Student: The target is PTS sugar transporter subunit IIB from Erysipelotrichaceae: MICDIRIDDRLIHGQVCGFWIPHHNLQRIVIVDDEIIHDAQRKTALKFGCPDKCKLSIFSTDSAADKFNRKIDEGIRVMILCQSSIPLLKLYEKGYHFKEITVGNMASKPDSTRIRKTLFVSKEEKEAFIKLSEYGVKIISQMVPSEPREDIIDEIRKG

The starting minibinder is: MKRKLTPKELERETGDPLQMIILKMIVAHQMLAENPKVDPKIRRESREMIKILEKLDKAVNIF

A model of the two together, with the target as the first chain:
């Protein structure tokens, strides 16, 4: 089952994954990214940084759309993890439809606007969030499981 | 008595460790290919090995 579809630009970060892995009892994290798939050093580091009890897969948006539509997550607890809204929009438009994403950390970058203390959104990322919302996807801000879930699309539109 | 794994479960159990081995081999060959102190013939052979290993990485990149 897909327990969450989450944005955190740090990806495999000990504090974030340490809270979310036990919260959902995750057996696998799937990173969806069209650039990381070409970087053996980065893939090795990400797999090494993942806790032993949780496995890590890294797919392109094409591969992820195909595999999740074939229900590869059946019988195991999975989180989909991306660095931004951009690969999630691609995943959606390639035919893997989801109803909600959670947003954690998105660091400051060129041409970005601050939406929350640790949430900065570039022009392209903003456009991707808006398109996802137009498809009916809920955009929920939540840094850790104990914090309130907040729909932030209106803040993103105004930012 | 441990039950027999389904084909899907078996692919998951073998794919993850195999992929890590393949990725480490790619990184090792990248280091050889980029090191000017390494014999030029070995550097060329490492670049060819990377191409093969990248195909294997894709083949074992299963869930």
């Amino acid at each position: 089952m897909i327990c969450d579809i989450r944005i955190d630009d740090r990806l495999i970060h000990g504090q974030v994954c340490g809270f979310w892995i036990p919260h959902h009892n995750l057996q696998r994290i799937v990173i969806v990214d069209d650039e990381i798939i070409h970087d053996a050093q980065r893939k090795t580091a990400l797999k090494f940084g993942c806790p032993d009890k949780c496995k890590l897969s890294i797919f392109s948006t094409d591969s992820a759309a195909d595999k999740f539509n074939r229900k590869i997550d059946e019988g195991i607890r999975v989180m989909i993890l991306c660095q931004s809204s951009i690969p999630l929009l691609k995943l959606y438009e390639k035919g893997y439809h989801f109803k909600e994403i959670t947003v954690g950390n998105m660091a400051s970058k060129p041409d970005s606007t601050r939406i929350r203390k640790t949430l900065f959104v570039s022009k392209e990322e903003k456009e991707a969030f808006i398109k996802l919302s137009e498809y009916g996807v809920k955009i929920i801000s939540q840094m850790v499981p104990s914090e309130p879930r907040e729909d932030i699309i209106d803040e993103i539109r105004k930012g | 008595m441990k039950r027999k794994l389904t084909p899907k479960e078996l692919e998951r159990e073998t794919g993850d460790p195999l992929q890590m081995i393949i990725l480490k081999m790619i990184v090792a060959h990248q280091m050889l290919a980029e090191n000017p102190k390494v014999d030029p013939k070995i550097r060329r052979e490492s670049r060819e090995m990377i191409k093969i290993l990248e195909k294997l990485d894709k083949a074992v990149n299963i869930f």

Tutor: All structures and binding outcomes here come from computation, not experiment.

Student: What do K8M, R12E, L23K and D57R do?

Tutor: Binder Lys8 grazes the target, and Arg12 hydrogen-bonds to target Ile72's backbone. Leu23 rests against target Ala40, Lys43 and Lys47, while Asp57 forms a salt bridge with that Lys43. The mutant ranks far lower, with no reliable pose. The new positive charges at 23 and 57 may repel the target's lysines.

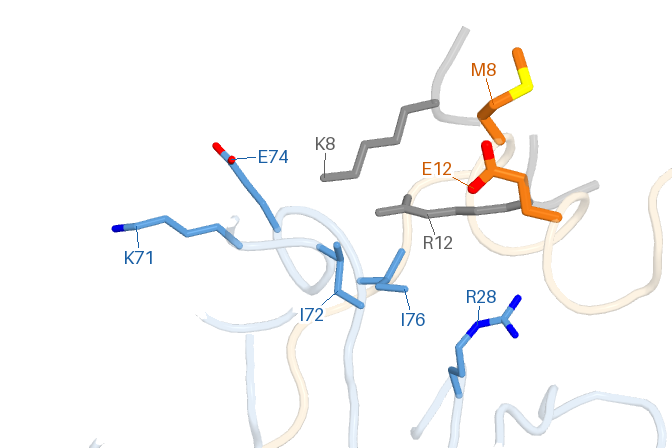
R12E and K8M overlaid on the parent pose near target Ile72 and Ile76, with old side chains gray, new ones orange and target residues blue. Only one of the repeated predictions is pictured each time, with dashes for its possible hydrogen bonds; only those that persist from model to model count as bonds in the text.

Student: What about K24L and D57E?

Tutor: Binder Lys24 brushes target Thr44, and Asp57 pairs with target Lys43. This is a predicted gain, and becomes the parent sequence. Glu57 keeps the salt bridge, while Leu24 lightly touches target Thr44 and Phe48. Leucine plausibly suits that aromatic neighbor better than lysine does.

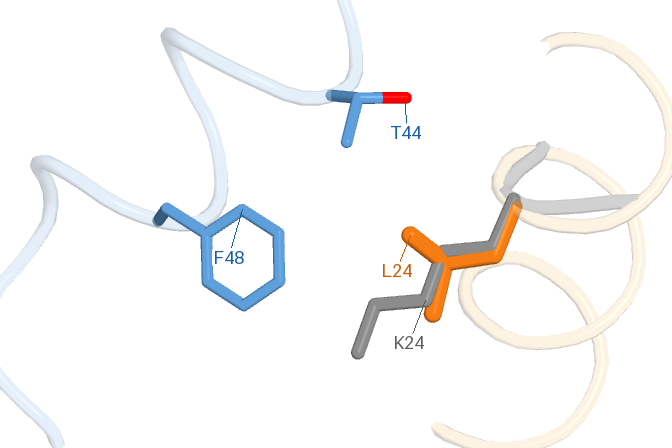
K24L beside target Thr44 and Phe48.

Student: And R12Q, E13M, Q19R and I26P?

Tutor: Binder Arg12 and Gln19 hydrogen-bond to target Ile72 and Lys47, respectively. Glu13 grazes target Lys55, and Ile26 meets target Ala40. The predicted effect is strongly negative, and the binder's placement becomes uncertain. Proline probably disrupts the first helix, and Arg19 may repel target Lys47.

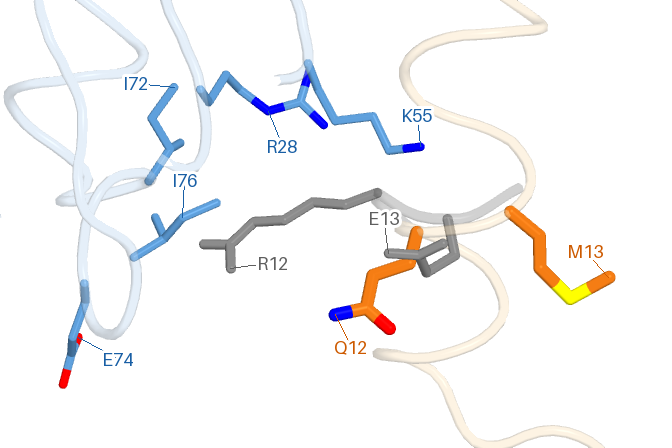
R12Q and E13M overlaid on the parent pose near target Lys55 and Ile72.

Student: How do M20L and L23M fare?

Tutor: Binder Met20 lies against target Lys47 and Phe48, and Leu23 against target Ala40, Lys43 and Lys47. The mutant ranks lower. Leu20 loses target Lys47, and Met23 trades target Ala40 for Thr44, although binder Glu13 gains a salt bridge to target Lys55. Shape seems to matter here beyond being hydrophobic.

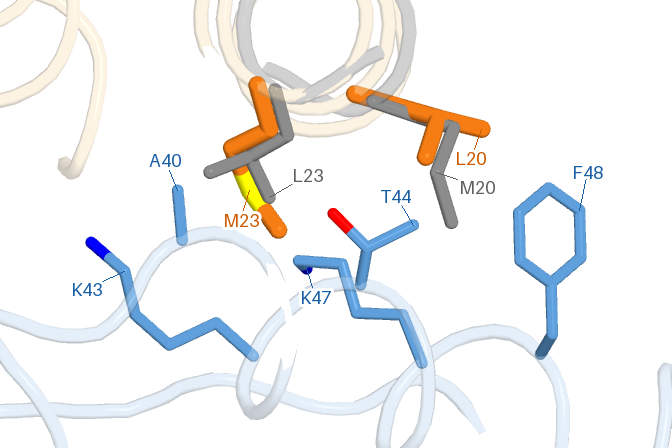
L23M and M20L with target Ala40, Thr44, Lys47 and Phe48.

Student: What happens with Q19E and E45R?

Tutor: Binder Gln19 hydrogen-bonds to target Lys47, while Glu45, in the second helix, has no lasting contact. The pair is computed to be favorable and joins the parent sequence. Glu19 now forms a salt bridge with that lysine. This charge pairing is the likelier cause, since Arg45 stays off the interface.

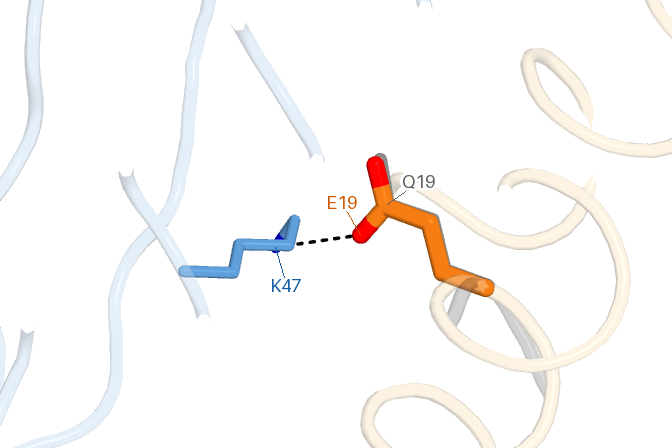
Q19E beside target Lys47.

Student: And K8Q, M20S, Q30S and N61Y?

Tutor: Binder Lys8 and Gln30 only skim the target. Met20 covers target Lys47 and Phe48, and Asn61 hydrogen-bonds to target Ile58's backbone while touching Phe59. The predicted loss is large. Ser20 no longer reaches target Phe48, and Ser30 and Tyr61 make no stable contact. Lost packing and the missing hydrogen bond could both contribute.

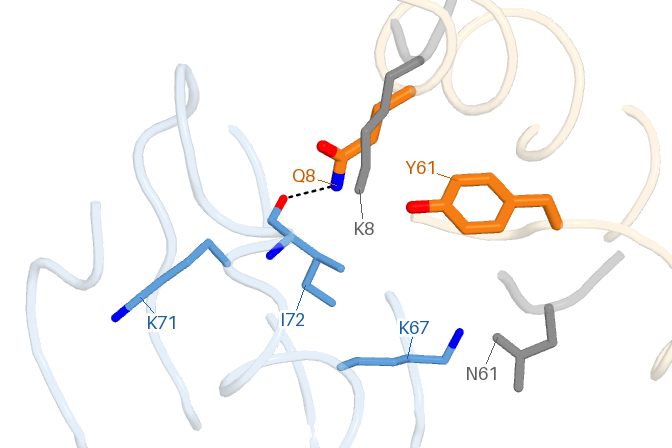
N61Y and K8Q near target Lys67, Lys71 and Ile72, with the parent overlaid on the mutant's pose.

Student: What about two serines, E19S and F63S?

Tutor: Binder Glu19 pairs with target Lys47, and the terminal Phe63 nestles among target Arg28, Val30, Phe59, Ile72, Ile76 and Val78. This ranks far lower, without a dependable pose. Serine presumably replaces neither the charge nor the ring filling that mostly hydrophobic pocket.

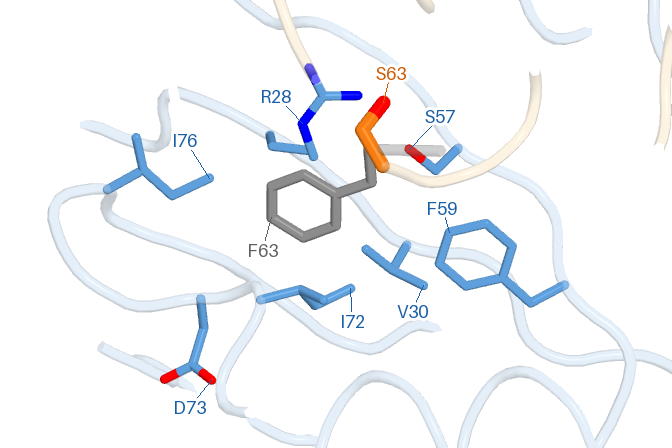
F63S with target Val30, Phe59, Ile72 and Ile76.

Student: And R12A, E19F, L24F and N61R?

Tutor: Binder Arg12 and Asn61 bond to the target's backbone, Glu19 pairs with target Lys47, and Leu24 brushes target Thr44 and Phe48. The set is computed to be very unfavorable, and no convincing pose emerges. Removing several polar anchors together may explain it.

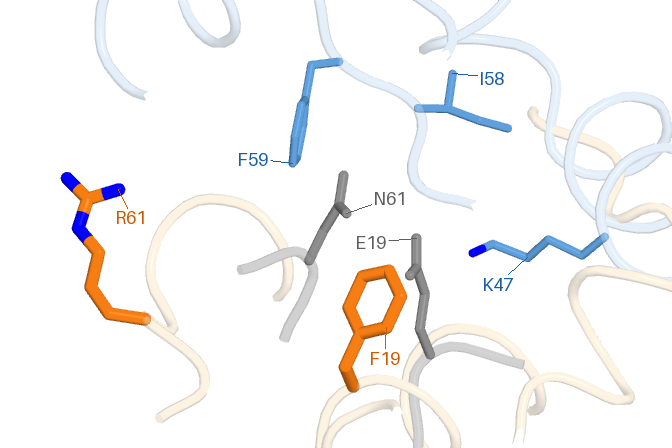
N61R and E19F overlaid on the parent pose near target Lys47, Ile58 and Phe59.

Student: What comes of R3K, L5K, T14I and E57D?

Tutor: Of these binder residues, only Glu57 steadily touches the target, at Lys43. The ranking is about unchanged, so the parent sequence stays. Asp57 keeps the salt bridge, suggesting that either acid serves and that the earlier gain owes more to K24L.

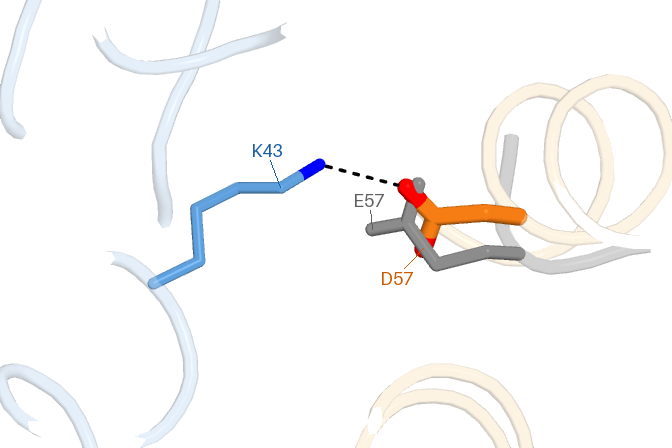
E57D beside target Lys43.

Student: And L5K with L10I?

Tutor: Neither binder leucine, in the opening loop or the first helix, holds a target contact. The predicted effect is neutral, and the edits are not kept. Their replacements also stay off the interface, which probably explains it.

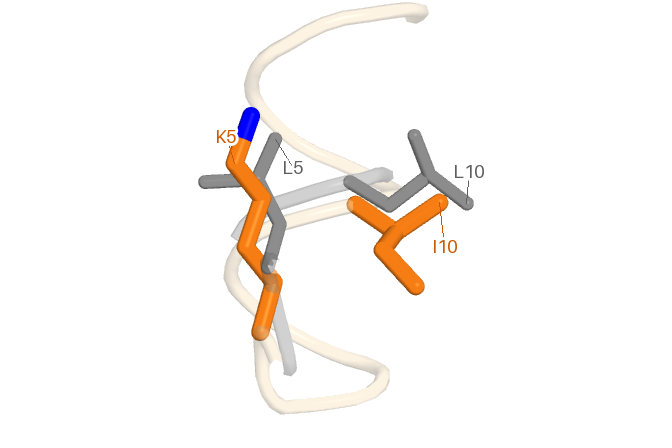
L5K and L10I, with no target residue close enough to draw.

Student: How about V27N and F63Y?

Tutor: Binder Val27 sits against target Ala40 and Gln41, and Phe63 fills the pocket. The mutant ranks far lower. Asn27 adds hydrogen bonds to target Gln41 and Thr44, and polar contacts appear elsewhere, but Tyr63 retains only target Arg28 and Ile72. Its hydroxyl may be unwelcome among the pocket's nonpolar side chains.

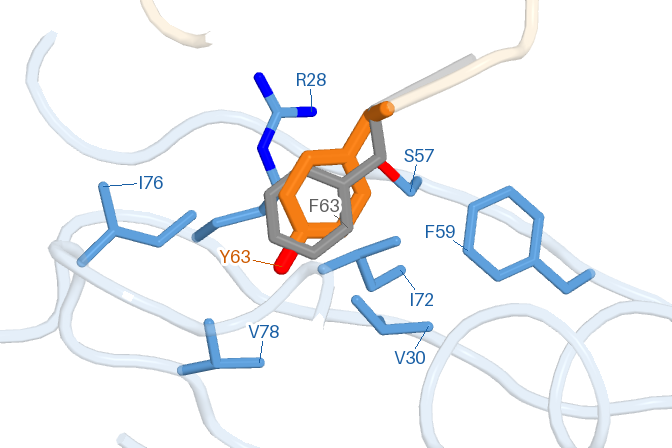
F63Y with target Arg28, Val30, Phe59, Ile72 and Val78.

Student: What if F63Y comes with E19A instead?

Tutor: That alters the pocket residue and the binder's partner for target Lys47. Again there is a large predicted loss. Ala19 loses contact, and Tyr63 gives up most of the pocket despite a backbone hydrogen bond to target Ser57. The repetition casts suspicion on tyrosine, though neither mutant isolates it.

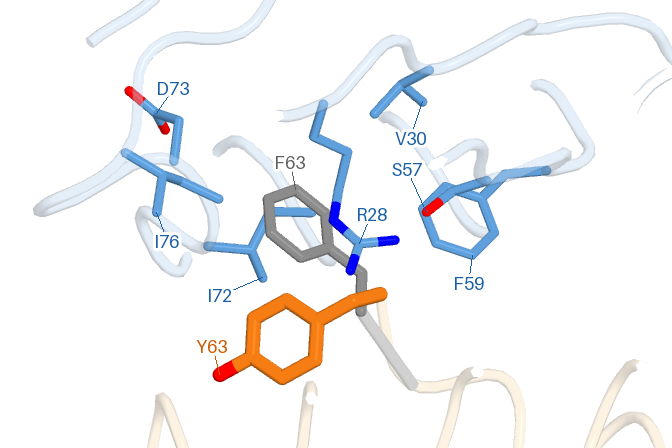
F63Y with target Arg28, Ser57, Phe59 and Ile72.

Student: And I62E with F63N?

Tutor: Binder Ile62 grazes target Phe59 and Lys67, next to the pocket-filling Phe63. The predicted effect is sharply negative, leaving no trustworthy pose. A polar tail probably cannot hold this hydrophobic patch.

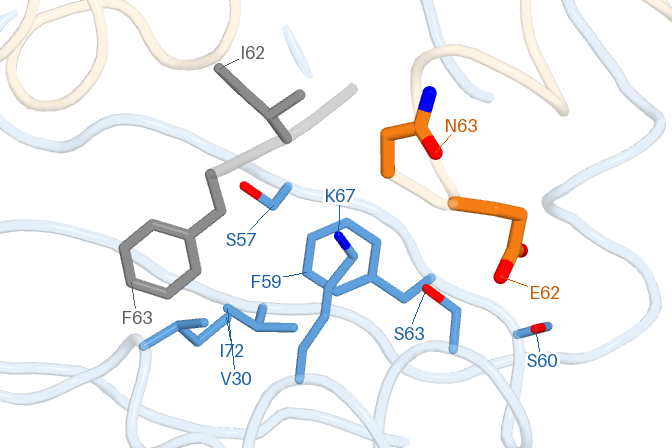
F63N and I62E overlaid on the parent pose near target Val30, Phe59 and Lys67.

Student: What do E19Q, R45K, A59L and V60G do?

Tutor: Binder Glu19 pairs with target Lys47; the others, in the second helix, lack steady contacts. This ranks lower. Gln19 only brushes the lysine, and binder Phe63 loses target Val78, although the tail gains backbone hydrogen bonds to target Lys67 and Arg28. The missing charge may matter, and glycine may loosen the helix end.

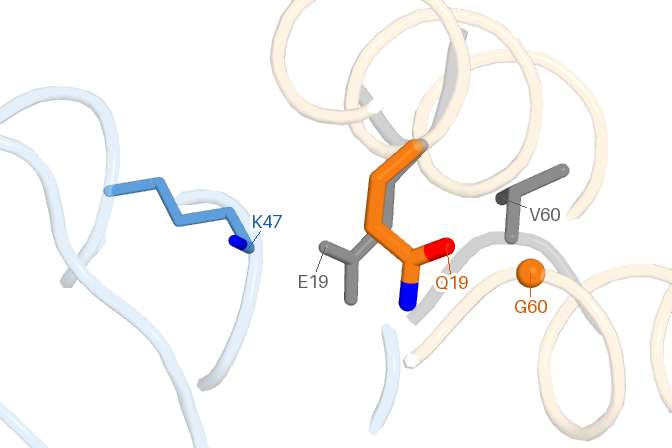
E19Q and V60G, with target Lys47.

Student: And D16W with M20Q?

Tutor: Binder Asp16 forms a salt bridge with target Arg28 and touches Lys55, while Met20 covers target Lys47 and Phe48. The pair is computed to be highly unfavorable. Trp16 finds no stable partner, Gln20 loses target Phe48, and binder Arg12 loses its backbone bond. Both charge pairing and hydrophobic packing seem to suffer.

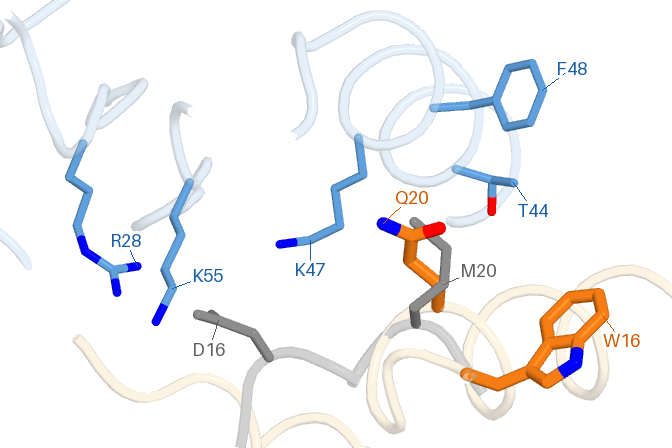
M20Q and D16W with target Arg28, Lys47, Phe48 and Lys55.

Student: What about L24W and V27Y?

Tutor: Binder Leu24 skims target Thr44 and Phe48, and Val27 meets target Ala40 and Gln41. The result is a large predicted loss. Trp24 packs more fully against the same neighbors, but Tyr27 loses target Ala40. The bulky rings may keep the helix from seating, though the contacts hardly explain so large a drop.

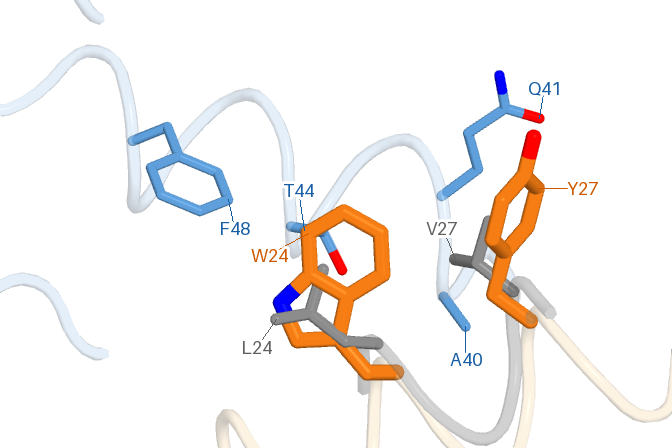
V27Y and L24W with target Ala40, Gln41, Thr44 and Phe48.

Student: And L5K, L10I, G15A and V38I?

Tutor: None of these binder positions has a steady target contact. The mutant ranks higher and becomes the parent sequence. The new residues stay off the interface and binder Asp16 stops packing against target Lys55, so contacts don't explain the gain. Since L5K with L10I is neutral, G15A or V38I probably contributes, perhaps through alanine stabilizing the first helix.

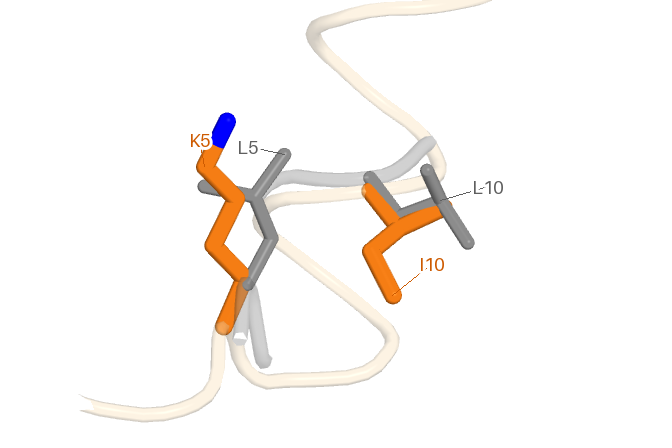
L5K and L10I, with no target residue within drawing range.

Student: Which design ranks highest overall?

Tutor: The one carrying L5K, L10I, G15A, Q19E, K24L, V38I, E45R and D57E. It ranks far above the start, with a confidently predicted interface: MKRKKTPKEIERETADPLEMIILLMIVAHQMLAENPKIDPKIRRRSREMIKILEKLEKAVNIF

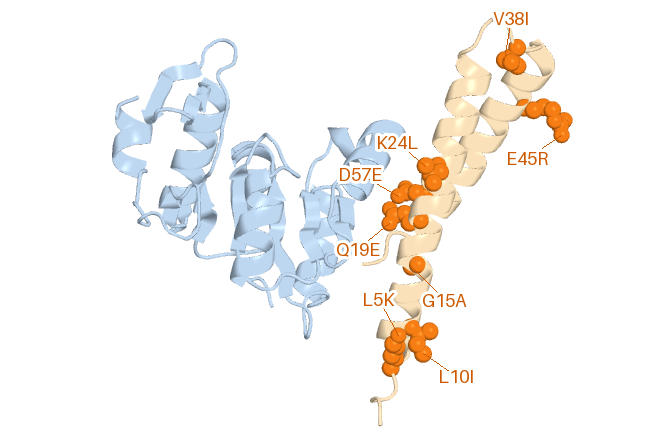
The final complex, with the target pale blue, the binder pale orange and side chains changed from the start as orange spheres.

Student: So what does this target want from a binder?

Tutor: The predictions favor acids facing its positive charges: binder Asp16 for target Arg28, Glu19 for target Lys47, and either acid at 57 for target Lys43. They favor moderately sized hydrophobic side chains along the binder's first helix, where Met20, Leu23, Leu24, Ile26 and Val27 cover the target helix from Ala40 to Phe48. They also favor binder Phe63 in the hydrophobic pocket, with Arg12 and Asn61 hydrogen-bonding to the target's backbone.

The warnings come from combined edits, so individual blame is uncertain. Still, the predictions disfavor positive charges facing the target's lysines, proline in the first helix, bulky rings at binder positions 24 and 27, and polar replacements at 20 or 63, even tyrosine for phenylalanine.